The surface this nanobody covers on its target, a CopG family transcriptional regulator from Planococcus, is a hydrophobic patch formed by helices and a loop near the C-terminus, with charged side chains around its rim. All structures and binding effects described here are computed predictions, not experimental measurements.

Target sequence: MSKIEPKRLNKQPVEWELSELARNTVKHFSEYSERSEEAIVGRLIIGLLEDEDFVDWVRNKKNNKRILKELGLKLNDDL

Starting nanobody: QVQLQESGGGLVMTGGSLRLSCAVSGRTDSIKIIAWFRQAPGKEREFVSGMLWKVGLSYSADSVKDRFTISRDKTKNTVYLQMNSLKPEDTAVYYCAASLRLDDGFSTSESEYDYWGQGTQVTVSS

This is the structural model for those sequences.
């Protein structure tokens, strides 16, 4: 087996205020799915990158290179 | 289920270019990530480049990010790997793989990919 990659993904705490509904939703979904609240929230947030309007907004920004570099991503043209 | 079939491999001189294709079929609406991996003789399979299937955002291993580009043709359900400035160390069997999951980061581990093609050989000669 190859060397073990770090699992931390450079995780750091964030300071967000979430509604009671949002907090309780992730709490109970964590219980249902047997996944940590952090994993659930992280997965949902990464899902924003599947929003076509958001990606189009990034594509059309004059200075999108900084955004893409911070995300570690490139925009690909469809063939 | 998802089925993947690679093509386009072959022999190319150092500095040359090659484009690999991966035909994707089956339940393609379930795919989250399509990625290319490669395995050189005597080595473990390693991540090369991956793409969010729906929107076309991509990420690549540092060793190839300036030379390889992953793309897709939405109308043909086909993913491509354009390989430029090829080096002998790029010699490997290249595999197309699919994951039906997103995580809180984009996986470069082969264990996160459940569907694999048969592979296509790329040989870069001096």
């Amino acid at each position: 087996m190859s060397k073990i990659e770090p699992k931390r993904l450079n995780k750091q705490p964030v300071e967000w205020e979430l509604s009671e509904l949002a907090r309780n939703t992730v709490k109970h979904f964590s219980e249902y799915s047997e996944r940590s609240e952090e994993a659930i929230v992280g997965r949902l947030i990464i899902g924003l990158l599947e929003d076509e309007d958001f990606v189009d907004w990034v594509r059309n920004k004059k200075n999108n290179k900084r955004i893409l570099k911070e995300l570690g991503l490139k925009l690909n043209d469809d063939l | 289920q998802v089925q993947l079939q690679e093509s386009g491999g072959g022999l190319v001189m150092t500095g040359g270019s090659l484009r690999l294709s991966c035909a994707v079929s089956g339940r393609t609406d379930s795919i989250k990530i399509i990625a290319w991996f490669r395995q050189a003789p005597g080595k473990e399979r390693e991540f090369v480049s991956g793409m969010l299937w729906k929107v076309g955002l991509s990420y690549s291993a540092d060793s190839v990010k300036d030379r390889f580009t992953i793309s897709r043709d939405k109308t043909k359900n086909t993913v491509y790997l354009q390989m430029n400035s090829l080096k002998p160390e790029d010699t490997a069997v290249y595999y197309c793989a699919a994951s039906l999951r997103l995580d809180d980061g984009f996986s470069t581990s082969e264990s996160e990919y459940d569907y694999w093609g048969q592979g296509t050989q790329v040989t870069v000669s001096s």

Residues are numbered sequentially along each chain, not by an antibody scheme. At the start, the binder's CDR2 lies across target Leu49, Val55 and the loop from Leu73 to Asn76. CDR1 pairs with target Glu50, and CDR3 reaches target Arg43 and Ile46. Each mutant is made from, and compared with, the best design so far, called the baseline.

## Leu57 to Tyr

Does changing binder Leu57 to Tyr make for a weaker binder? Yes, it is predicted to be weaker. This CDR2 leucine nestles among target Leu49, Val55, Leu73 and Leu75, whereas the mutant cannot be placed reliably. The pocket probably has trouble accommodating a large ring with a polar tip, and Leu57 stays.

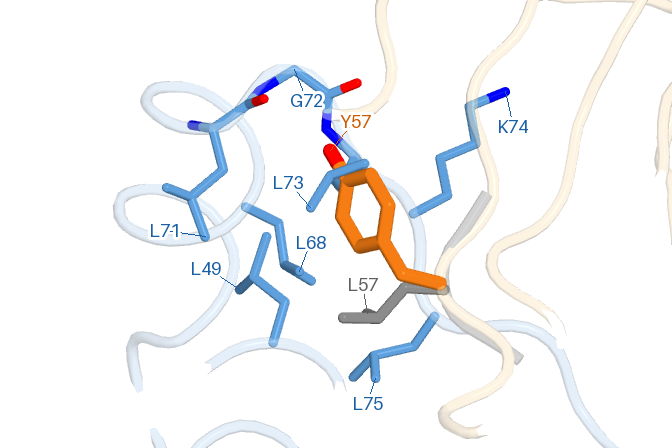
Leu57 to Tyr laid onto the earlier pose near target Leu49, Leu73 and Leu75, with the old side chain gray, the new one orange and target residues blue. In every panel, a dashed line is a polar contact in that particular model; the discussion ignores those that don't recur across predictions.

## Gly105 to Phe

What is the predicted effect on binding of changing binder Gly105 to Phe? None. The CDR3 glycine only grazes target Leu9 and Ile46, while the new ring rests against target Lys7. Contact with a flexible lysine may be worth little, and the baseline stands.

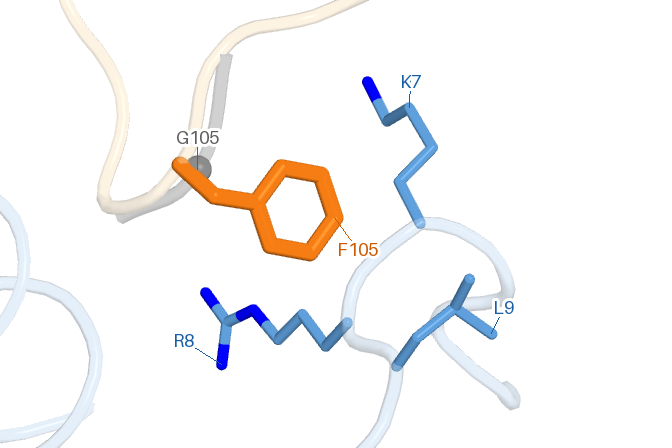
Gly105 to Phe beside target Lys7, Arg8 and Leu9.

## Phe106 to Leu

Does the binder gain or lose affinity with Phe106 to Leu? It gains predicted affinity, and the mutant becomes the baseline. The CDR3 phenylalanine presses against target Ile46, Leu49 and Leu73, while leucine merely brushes these and Lys7. Looser packing does not explain a gain, though a new salt bridge from binder Asp103 to target Lys7 may contribute.

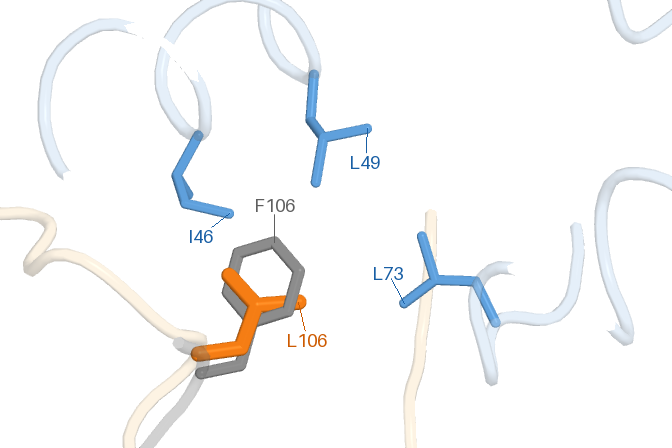
Phe106 to Leu with target Ile46, Leu49 and Leu73.

## Ser58 to Arg

Does Ser58 to Arg weaken or strengthen the binder's grip? It greatly weakens the modelled grip and is dropped. The CDR2 serine shares a backbone-to-backbone hydrogen bond with target Lys74, but with arginine no dependable pose emerges. Placing a positive charge beside that lysine is a plausible cause.

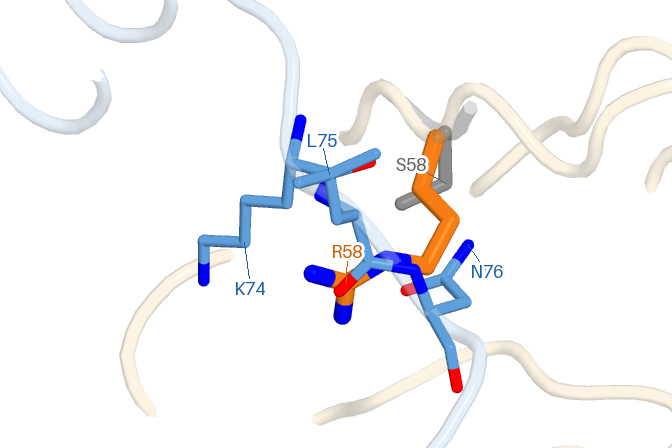
Ser58 to Arg laid onto the earlier pose beside target Lys74, Leu75 and Asn76.

## Leu57 to Gly

Does changing binder Leu57 to Gly reduce binding? Yes, predicted binding falls sharply. Glycine removes the side chain lodged among target Leu49, Val55, Leu73 and Leu75, and the binder's placement becomes uncertain. Together with the tyrosine result, this suggests a pocket that needs filling with something of leucine's size and shape. Leu57 is kept.

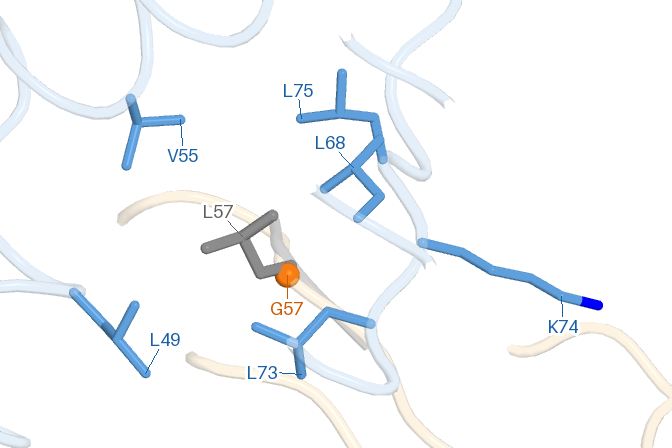
Leu57 to Gly laid onto the earlier pose among target Leu49, Val55, Leu73 and Leu75.

## Lys32 to Arg and Ser58 to Tyr

If a binder with Lys32 to Arg and Ser58 to Tyr were built, would it beat the baseline? The prediction says yes, and both mutations are carried forward. In CDR1, arginine keeps lysine's salt bridge to target Glu50 and also leans on that residue, although it sits near the like-charged target Arg43. Tyrosine keeps the backbone bond to target Lys74 and adds packing along Lys74, Leu75 and Asn76.

The added packing may outweigh two losses, the backbone bond from binder Gly56 to target Asn76 and the bridge from binder Asp103 to target Lys7. Neither mutation can be credited alone.

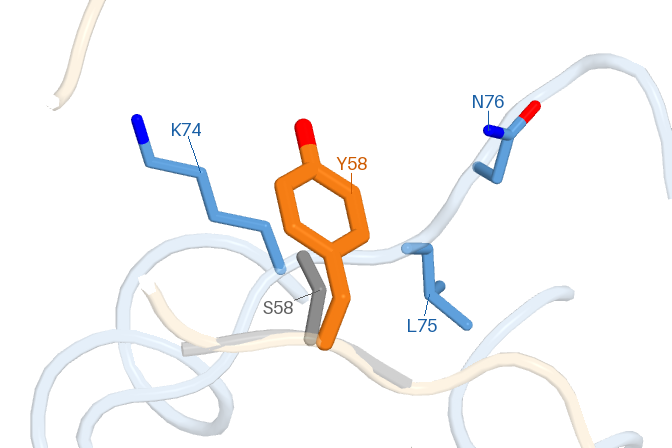
Ser58 to Tyr with target Lys74, Leu75 and Asn76.

## Tyr58 to His

Is the binder weaker with Tyr58 to His? Yes, it is computed to be weaker, so tyrosine stays. Histidine retains the backbone bond and the contacts with target Lys74 and Leu75, but hydrogen-bonds to Asn76 instead of lying against it. That asparagine also gains a bond to binder Gly56 and loses one to binder Ile70. The broader ring seems to suit this loop better.

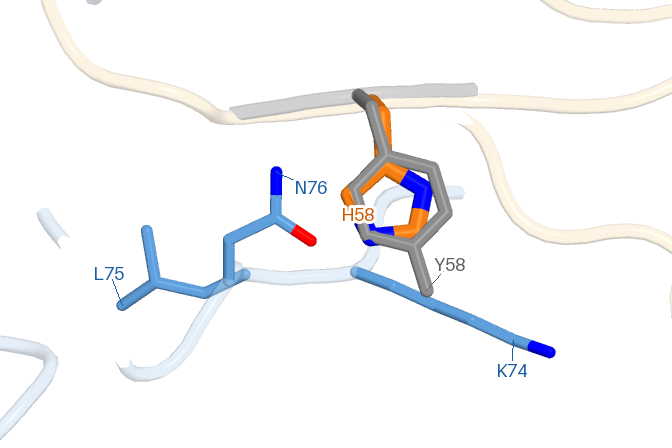
Tyr58 to His with target Lys74, Leu75 and Asn76.

## Asp103 to Arg

What verdict describes the predicted binding consequence of changing binder Asp103 to Arg? Improvement. In the baseline this CDR3 aspartate only skims target Arg35, Arg43 and Ile46, and arginine skims the last two. Binder Arg32 also stops leaning on target Glu50, though their salt bridge remains. These contacts do not explain the gain, but Arg103 joins the baseline.

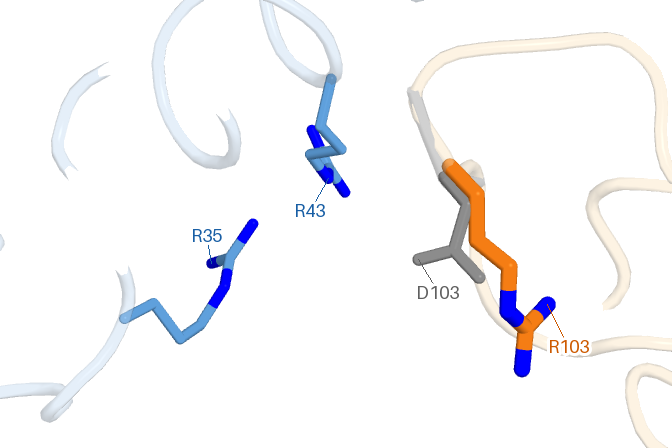
Asp103 to Arg near target Arg35 and Arg43.

## Arg32 to Tyr and Leu102 to Tyr

Does the binder gain or lose affinity with Arg32 to Tyr and Leu102 to Tyr together? It loses a great deal of predicted affinity, and neither is kept. Both original residues meet target Glu50, the arginine by a salt bridge and the CDR3 leucine by packing. The mutant has no trustworthy pose, so lost charge, added bulk or both could be responsible.

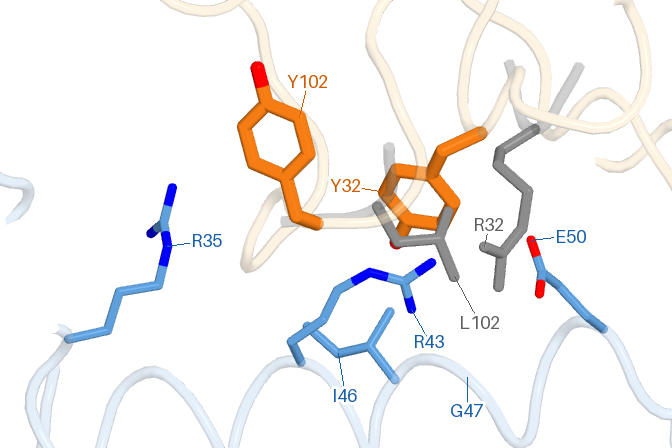
Arg32 to Tyr and Leu102 to Tyr near target Arg43, Ile46 and Glu50.

## Arg32 to Leu

Does Arg32 to Leu tighten or loosen the binder's hold? It loosens the modelled hold severely, and arginine stays. Leucine hardly reaches target Glu50 and cannot form the salt bridge. That bridge appears to be worth much more than relief from the nearby positive charge of target Arg43.

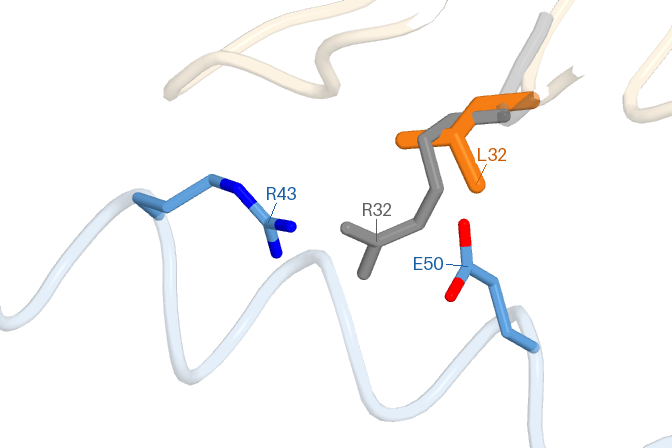
Arg32 to Leu with target Arg43 and Glu50.

## Met51 to Gln and Ser109 to Asn

Do the binder mutations Met51 to Gln and Ser109 to Asn reduce binding? No, predicted binding holds about level. In CDR2, glutamine hydrogen-bonds to target Asn76 where methionine has no lasting contact, while CDR3 position 109 makes none either way. Binder Gly56 regains its backbone bond to target Asn76, and binder Lys74 forms a salt bridge with target Glu52. Such polar contacts may only repay the cost of displacing water, and neither mutation is kept.

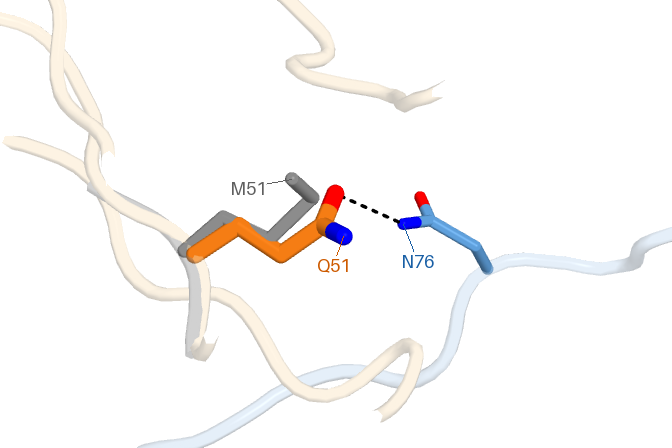
Met51 to Gln beside target Asn76.

## Val55 to Thr

Would a binder built with Val55 to Thr outdo the baseline? It is expected to, and it becomes the new baseline. Threonine is shaped much like valine and preserves this CDR2 position's packing against target Glu50, Glu52 and Val55. It also adds a hydrogen bond to the backbone of target Leu49. The gain probably comes from making that bond without giving up the fit.

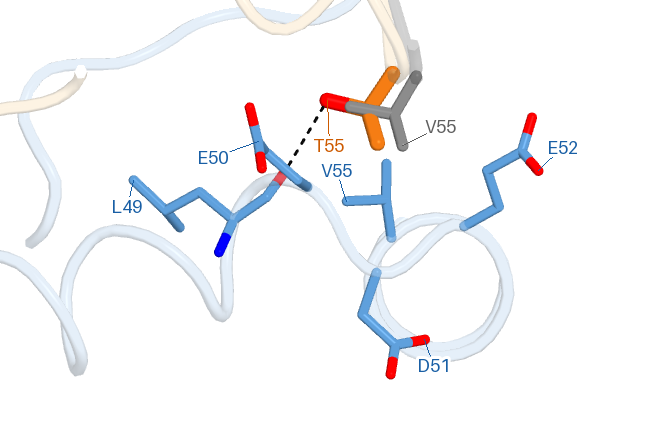
Binder Val55 to Thr among target Leu49, Glu50, Glu52 and Val55.

## Leu106 to Tyr

Does Leu106 to Tyr leave the binder weaker? Not weaker, just about equivalent in the prediction, so leucine stays. Leucine now rests on target Leu73. Tyrosine keeps that contact, adds target Lys7 and Gly72, and hydrogen-bonds to the backbone of target Leu71. A ring evidently can fit here, but as with phenylalanine, more contact brings no advantage.

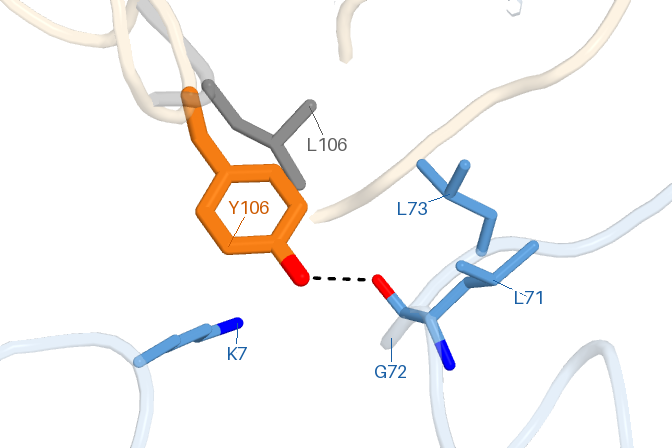
Leu106 to Tyr with target Lys7, Leu71, Gly72 and Leu73.

## Leu102 to Gly

What happens to predicted binding on changing binder Leu102 to Gly? Decline, and a steep one. Leucine spans target Arg43, Ile46 and Glu50, whereas glycine only grazes Arg43 and the binder shifts position. The leucine probably braces CDR3 against this helix, and it is retained.

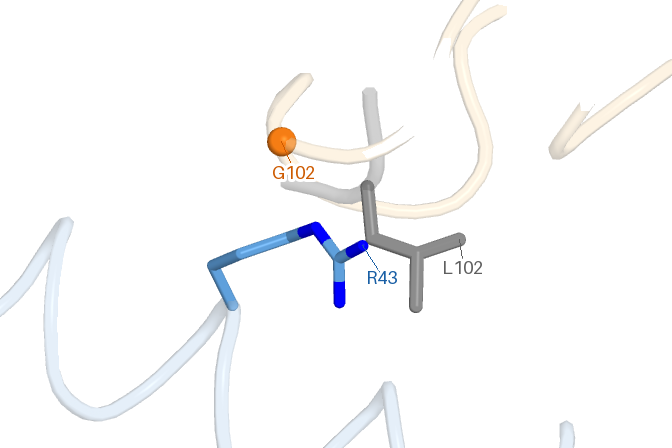
Leu102 to Gly near target Arg43, with the old binder laid onto the new pose.

## Gly56 to Leu

Is affinity gained or lost on changing binder Gly56 to Leu? Neither; predicted affinity is essentially conserved. The CDR2 glycine lightly touches target Lys74 and Leu75, while leucine settles against target Leu79. Binder Lys54 gains contact with target Glu52, and binder Asp66 forms a salt bridge with target Lys74. These additions may be too peripheral to matter, and the baseline stands.

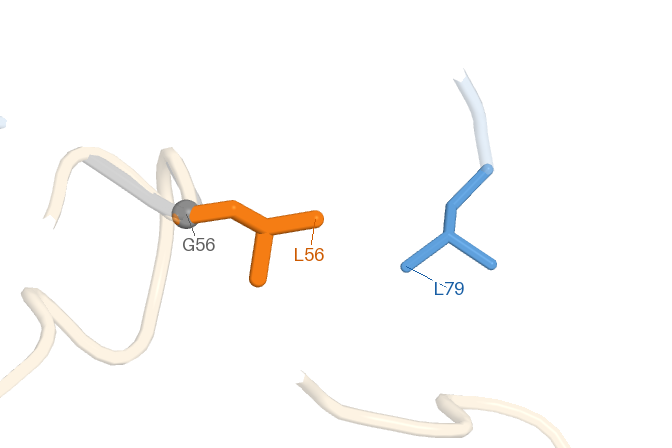
Gly56 to Leu beside target Leu79.

## Arg32 to Phe

Does Arg32 to Phe strengthen or weaken the binder's grip? It weakens the computed grip greatly, and arginine is kept. The ring lies against target Glu50 but cannot pair with its charge, and binder Leu102 loses its own contact with that glutamate. As with leucine at position 32, the missing salt bridge is the likely cause.

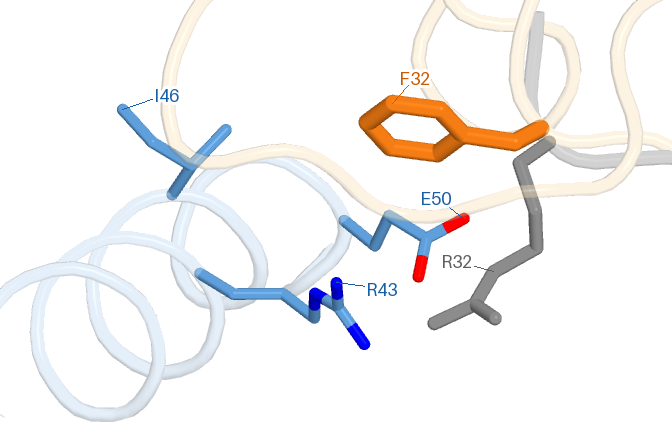
Arg32 to Phe with target Arg43, Ile46 and Glu50.

## What this target asks of a binder

The best design overall carries Lys32 to Arg, Val55 to Thr, Ser58 to Tyr, Asp103 to Arg and Phe106 to Leu. It is predicted to bind far better than the starting nanobody, with moderate confidence in its modelled interface.

Final sequence: QVQLQESGGGLVMTGGSLRLSCAVSGRTDSIRIIAWFRQAPGKEREFVSGMLWKTGLYYSADSVKDRFTISRDKTKNTVYLQMNSLKPEDTAVYYCAASLRLRDGLSTSESEYDYWGQGTQVTVSS

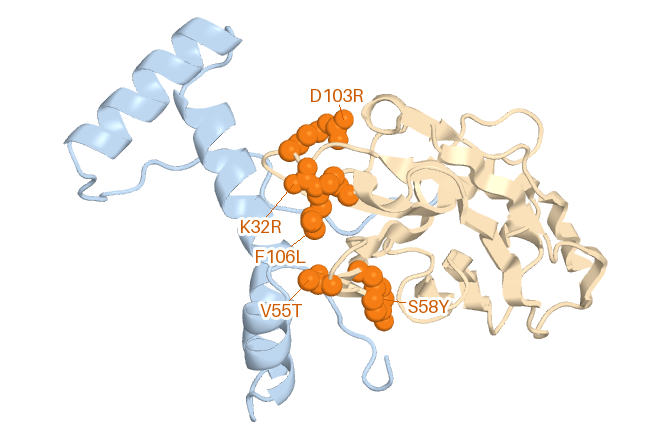
The whole final complex, with the target pale blue, the binder pale orange and side chains that differ from the start as orange spheres.

The predictions favor three anchors on the binder: a leucine at 57 for the pocket of target Leu49, Val55, Leu73 and Leu75, a leucine at 102 across target Arg43, Ile46 and Glu50, and a positive side chain at 32 to pair with target Glu50. Around these, they favor threonine at binder position 55, which both packs and hydrogen-bonds, and tyrosine at 58, lying along the target's C-terminal loop. They also prefer arginine at binder position 103 and accept leucine or tyrosine at 106, for reasons the contacts leave unclear.

They argue against an uncharged residue at binder position 32, glycine or tyrosine at 57, arginine or histidine at 58, and glycine at 102. Extra contacts from binder positions 51, 56 and 105 bring no predicted benefit in the mutants tried, so preserving the anchors appears to matter more than enlarging the footprint.